Biochemist: The target is a tail assembly chaperone: MEDREFFDTLYSEWSKTTGAGERYLIVEKVEYDPDLDYMTSWDVWAISFEDEGDRTLVATFEKEADADFFAAIHGCFGDLVRRLHEALDEADRADERRDEAEGQLAEEILNSQELSHQLAALEEGLDLR

The starting minibinder, which receives every substitution, is: GPSAEEMREALEYLARKAEESGDEKIQRAVRKLLAINEENGGKDPIVTHRLAFRYRVLLRHLQ

The two are predicted to dock like this:
Amino acid sequence: MEDREFFDTLYSEWSKTTGAGERYLIVEKVEYDPDLDYMTSWDVWAISFEDEGDRTLVATFEKEADADFFAAIHGCFGDLVRRLHEALDEADRADERRDEAEGQLAEEILNSQELSHQLAALEEGLDLR
Amino acid sequence: GPSAEEMREALEYLARKAEESGDEKIQRAVRKLLAINEENGGKDPIVTHRLAFRYRVLLRHLQ
């Protein structure tokens, strides 16, 4: 499964990052001069669930949106991969149900053709007699 | 990361570039960064990181 291998690869790379696992990411605004846009940045911190003083700076962004998106997608990445695997599993189950239904339809078509042939043969015999 | 002295030298270079540009807002910004660097004295590496980040942003702005 090419898609599953891809998702596993992404999960593996994510799991190596500073914020993965027992940490959560927050965004902190750093504003040195409120009158000057270029004096404001956004730091992304990885904070231990068990000790909020245990924190590591992951990245700094010039745009709030970039920091917010990074923190959001990074923080939900484990759930995202899990949901992708679940979607693939459901697709496989749907394929199996479709294949079974198509097989059952094919059998019913053949049965119907057989019965039609038998009926035609019986009708001919009756006409002769 | 840069020492406090290395950061000061970088910020002083930036101040000279800001003076040459005539951009009074960037000149004010650099003065604030110099003050922050003096207060920090290289003690807090997070402050040093923020100063280095800001240095690169301002330098790019001045081209």

Where do they meet?

Structural biologist: The binder's second and third helices lie against target strands carrying Ser41, Asp43 and Thr60, and loops carrying Tyr32, Tyr38, Met39 and Glu62. All structures and binding outcomes here are computed predictions, not measurements.

Biochemist: In helix 2, Ile26 touches target Tyr38 and hydrogen-bonds to it through the backbone. Is I26V a help, a hindrance, or neither?

Structural biologist: Neither, really, in the prediction. Valine loses the hydrogen bond but keeps the packing, which may suffice. The starting design remains the parent.

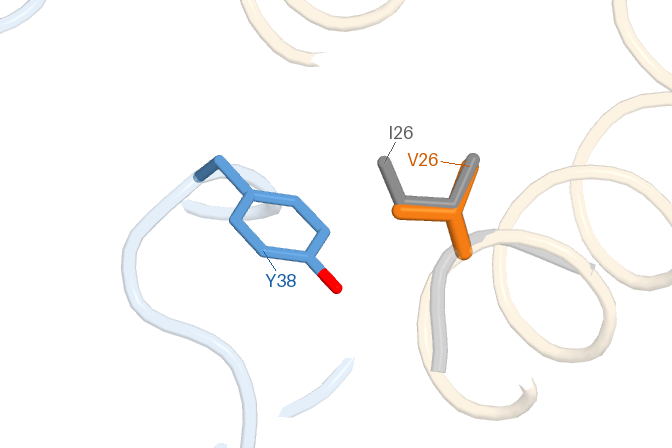
I26V beside target Tyr38, with the old side chain gray, the new orange and the target blue. Throughout, dashed lines are the polar contacts of just the one model drawn; the text follows the consensus of the predictions, so the two can differ.

Biochemist: In helix 3, Arg50 forms salt bridges with target Glu28 and Asp43 and touches Val30 and Tyr32. Is R50I a downgrade?

Structural biologist: Yes, a predicted downgrade, with no reliable pose. Isoleucine presumably leaves those acids without a polar partner.

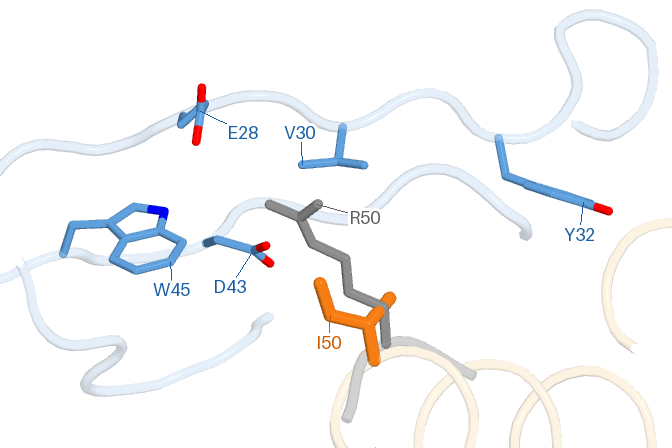
R50I near target Glu28, Tyr32 and Asp43.

Biochemist: Phe53, in helix 3, rests on target Ser41, Thr60 and Glu62. Does F53A favor or disfavor binding?

Structural biologist: It disfavors predicted binding, and placement becomes uncertain. Alanine probably cannot cover that surface.

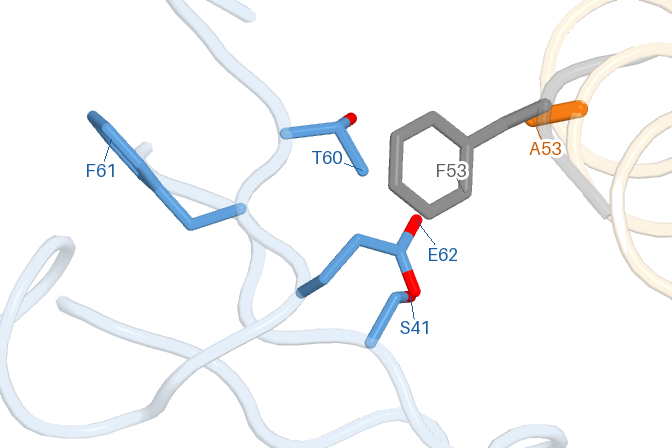
F53A near target Ser41, Thr60 and Glu62.

Biochemist: Arg28 pairs with target Asp33, Leu33 touches target Met39, and Leu58 meets target Tyr38. Should R28M, L33F and L58K together leave binding intact?

Structural biologist: Expect a change for the worse. No dependable pose emerges, and the blame cannot be divided.

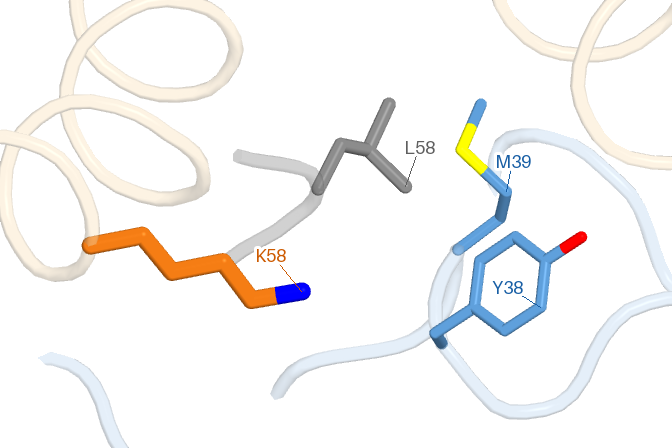
L58K overlaid on the parent's pose, near target Tyr38 and Met39.

Biochemist: Lys25 touches target Leu36, Ile46 meets target Trp45 and Leu57, and His49 hydrogen-bonds to target Thr60. Does combining K25Y, I46E and H49M affect binding?

Structural biologist: It seems to: modelled binding weakens, leaving the arrangement unclear. A charge against hydrophobic residues could contribute, though no substitution is isolated.

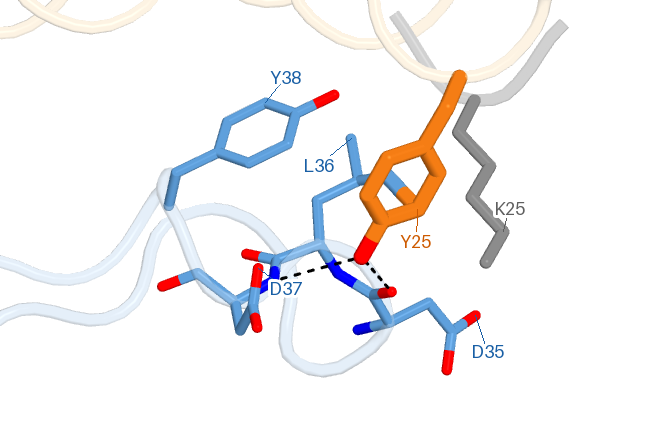
K25Y near target Leu36 and Asp37.

Biochemist: Arg54, in helix 3, lies against target Tyr38 and Met39, hydrogen-bonding to the former's backbone and to target Ser41. Your verdict on R54S?

Structural biologist: A large predicted help, making this the parent. Serine only grazes target Tyr32 and Met39, but binder Phe53 gains target Tyr32 and Thr40, and binder Val57 gains target Tyr38. Removing arginine may let helix 3 settle better, although helix 2 loses contacts.

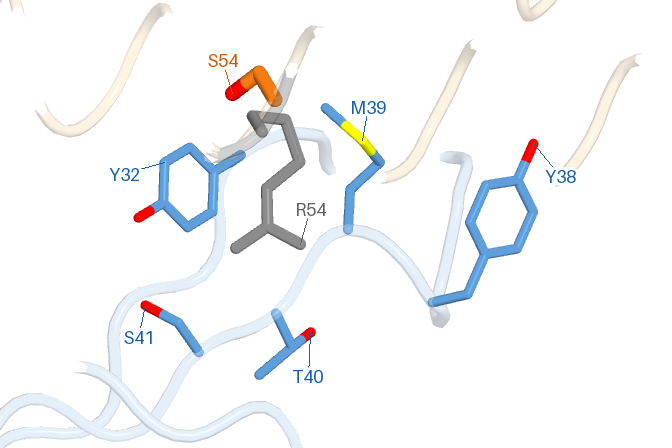
R54S among target Tyr32, Tyr38, Met39 and Ser41.

Biochemist: Arg50 still bridges target Glu28 and Asp43. Is R50H a step down?

Structural biologist: Yes, as modelled. Histidine hydrogen-bonds to target Asp43, apparently too little here to replace arginine's salt bridges and packing.

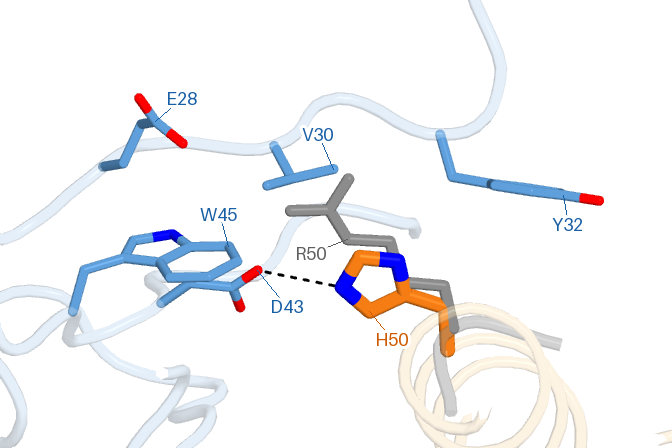
R50H near target Glu28 and Asp43.

Biochemist: His61, near helix 3's end, leans on target Tyr38. Does H61N favor binding?

Structural biologist: It disfavors it in the prediction. Asparagine still meets that tyrosine, so the contacts don't explain the loss.

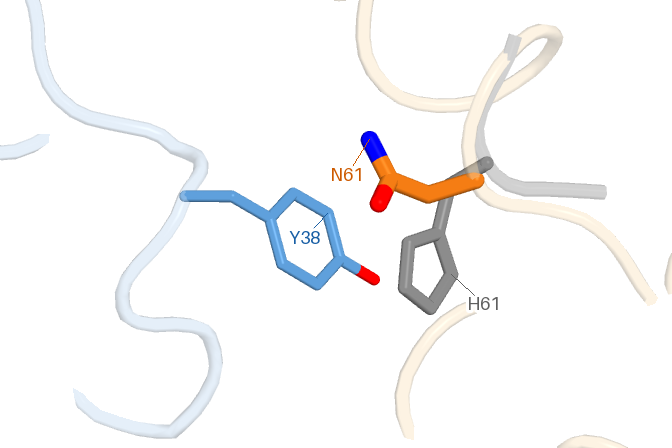
H61N beside target Tyr38.

Biochemist: Phe53 now spans target Tyr32, Thr40, Ser41, Thr60 and Glu62. Should F53Q change binding?

Structural biologist: Expect it to become far worse, without a credible pose. As with alanine, the aromatic face is probably missed.

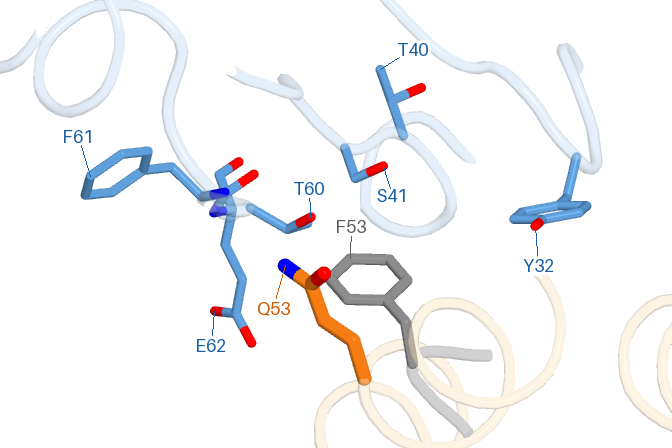
F53Q among target Tyr32, Thr40 and Thr60.

Biochemist: Arg50 pairs with the target's acids, Ser54 grazes target Tyr32, and Leu58 touches target Met39. Do R50N, S54N and L58W together affect binding?

Structural biologist: They seem to: predicted binding weakens greatly, and placement is unresolved. Lost salt bridges are one possible cause.

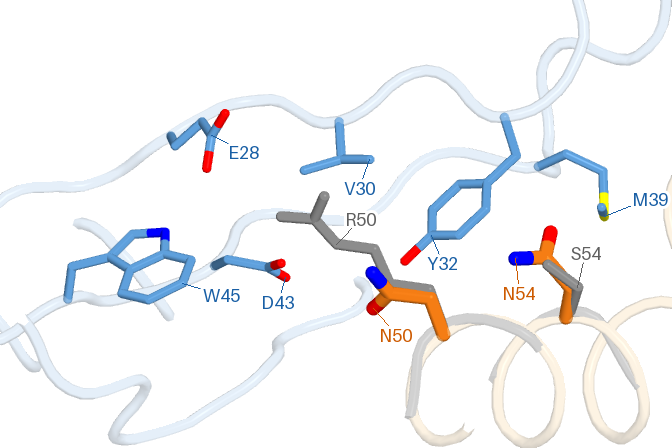
R50N and S54N overlaid on the parent's pose, near target Tyr32, Met39 and Asp43.

Biochemist: What about H61R, where histidine meets target Tyr38: help or hindrance?

Structural biologist: A large computed hindrance. Arginine keeps that contact and helix 2 gains others, but binder Arg50 and Phe53 both lose target Tyr32, suggesting helix 3 sits less well.

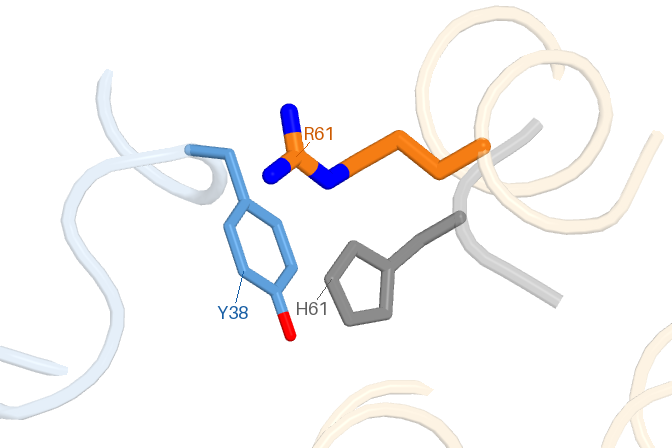
H61R beside target Tyr38.

Biochemist: Lys25, in helix 2, lies against target Asp35 and Leu36. Is K25F a downgrade?

Structural biologist: Yes, a severe predicted one, with no trustworthy pose. This acidic loop may prefer lysine to an aromatic ring.

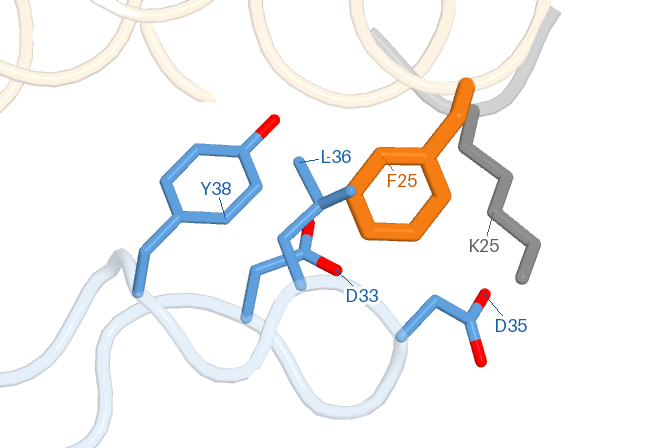
K25F overlaid on the parent's pose, near target Asp35 and Leu36.

Biochemist: Lys32 brushes target Asp33, His49 hydrogen-bonds to target Thr60, and Arg60 pairs with target Glu62. Does combining K32N, H49L and R60Y favor binding?

Structural biologist: It strongly disfavors modelled binding, and the pose is uncertain. Losing polar partners may matter, but the effects aren't separable.

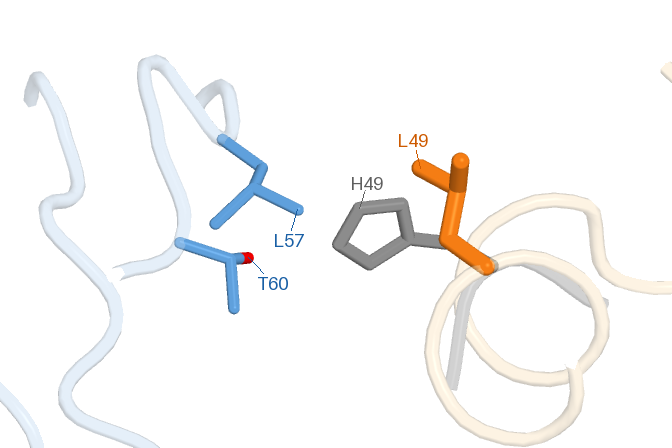
H49L near target Leu57 and Thr60.

Biochemist: Ser54 hardly reaches target Tyr32 and Met39. Should S54A leave binding intact?

Structural biologist: Expect a change for the better; this becomes the parent. Alanine settles against target Tyr32, whose ring plausibly suits a methyl group.

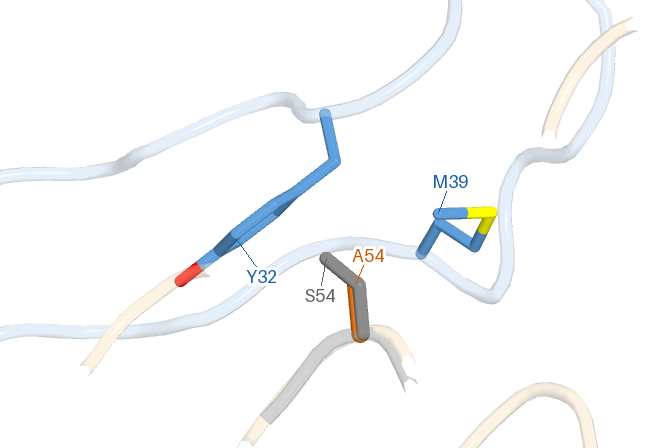
S54A near target Tyr32 and Met39.

Biochemist: Ile26 now just skims target Leu36 and Tyr38. Does I26L affect binding?

Structural biologist: Apparently: predicted binding weakens. Leucine skims the same residues, leaving the reason unclear.

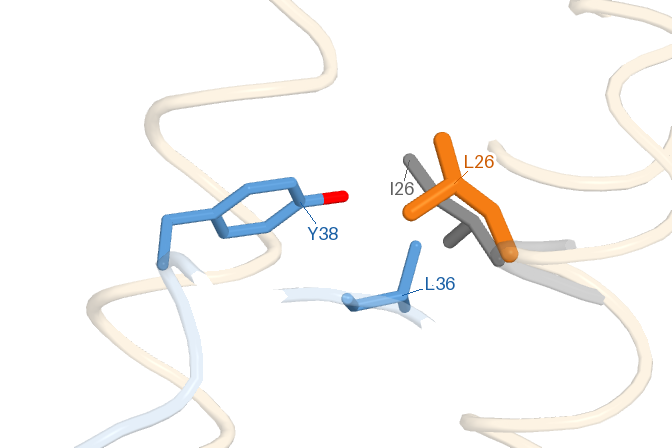
I26L near target Leu36 and Tyr38.

Biochemist: Ala29, in helix 2, grazes target Asp33, Leu36 and Met39; Arg50 holds its salt bridges; Ala54 meets target Tyr32. Your verdict on A29S, R50H and A54Y together?

Structural biologist: A predicted help, and the new parent. The pose shifts. Binder Ser29 hydrogen-bonds to target Asp37's backbone, and binder His50 to target Tyr32 and Asp43. Binder Tyr54 lies against target Tyr32 and Met39 and hydrogen-bonds to Ser41. Since R50H alone hurts an earlier parent, histidine may depend on its new neighbors, but no substitution earns individual credit.

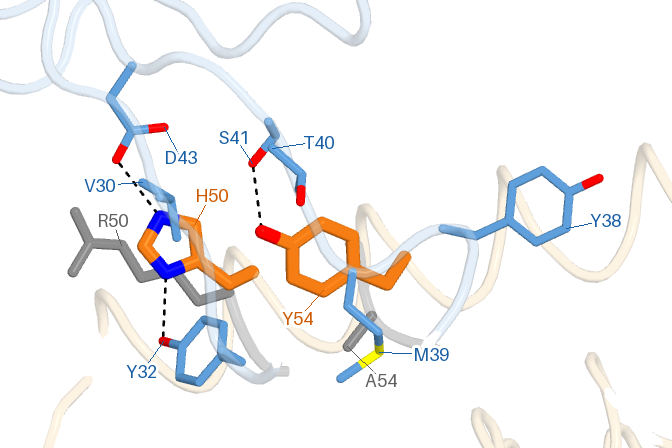
R50H and A54Y among target Tyr32, Met39, Ser41 and Asp43.

Biochemist: In helix 3, Val47 brushes target Tyr32, His50 bonds to target Tyr32 and Asp43, and His61 touches target Tyr38. Is V47A with H50R and H61R a downgrade?

Structural biologist: Yes, a steep one as computed, with no settled pose. H61R is a suspect, being harmful alone earlier, but the others may contribute.

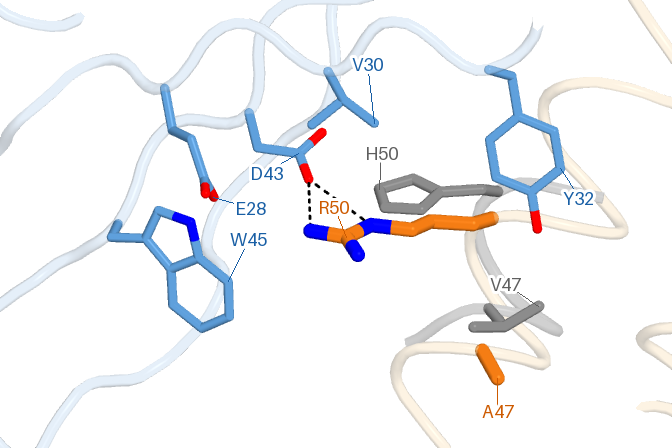
H50R and V47A near target Tyr32, Asp43 and Trp45.

Biochemist: Val57, in helix 3, contacts target Tyr38 and Glu62. Does V57L favor or disfavor binding?

Structural biologist: Neither, by prediction, so the parent stays. Leucine keeps target Glu62 but loses Tyr38, which gains packing from binder Tyr54 and a hydrogen bond from binder His61, perhaps compensating.

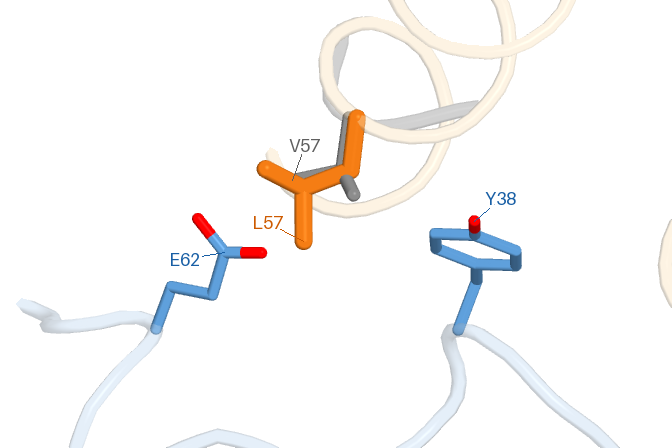
V57L near target Tyr38 and Glu62.

Biochemist: Which design is best overall?

Structural biologist: The one carrying A29S, R50H and R54Y relative to the start. Its predicted binding is far better, with a confidently modelled interface: GPSAEEMREALEYLARKAEESGDEKIQRSVRKLLAINEENGGKDPIVTHHLAFYYRVLLRHLQ

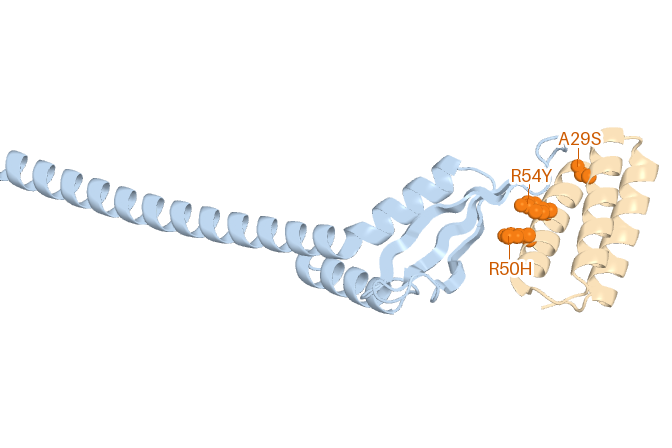
The whole complex, target pale blue and binder pale orange, with side chains changed from the start as orange spheres.

Biochemist: What does this target want from a binder?

Structural biologist: The predictions favor aromatic Phe53 over the target's strands, and a polar partner for target Asp43 at binder position 50: arginine originally, histidine alongside Ser29 and Tyr54. At binder position 54, serine beats arginine and alanine beats serine, yet tyrosine works in combination, so packing against target Tyr32 may matter more than size.

Around these, the favored binder keeps Lys25 by the acidic loop, His61 on target Tyr38, and isoleucine at 26, where valine is tolerated in the starting design. Position 57 accepts valine or leucine. Hydrophobic Ile46, hydrogen-bonding His49 and positive Arg60 look useful, though only combined substitutions test them. The predictions argue against removing the binder's ring at 53, and against isoleucine at 50, phenylalanine at 25, leucine at 26, or asparagine or arginine at 61.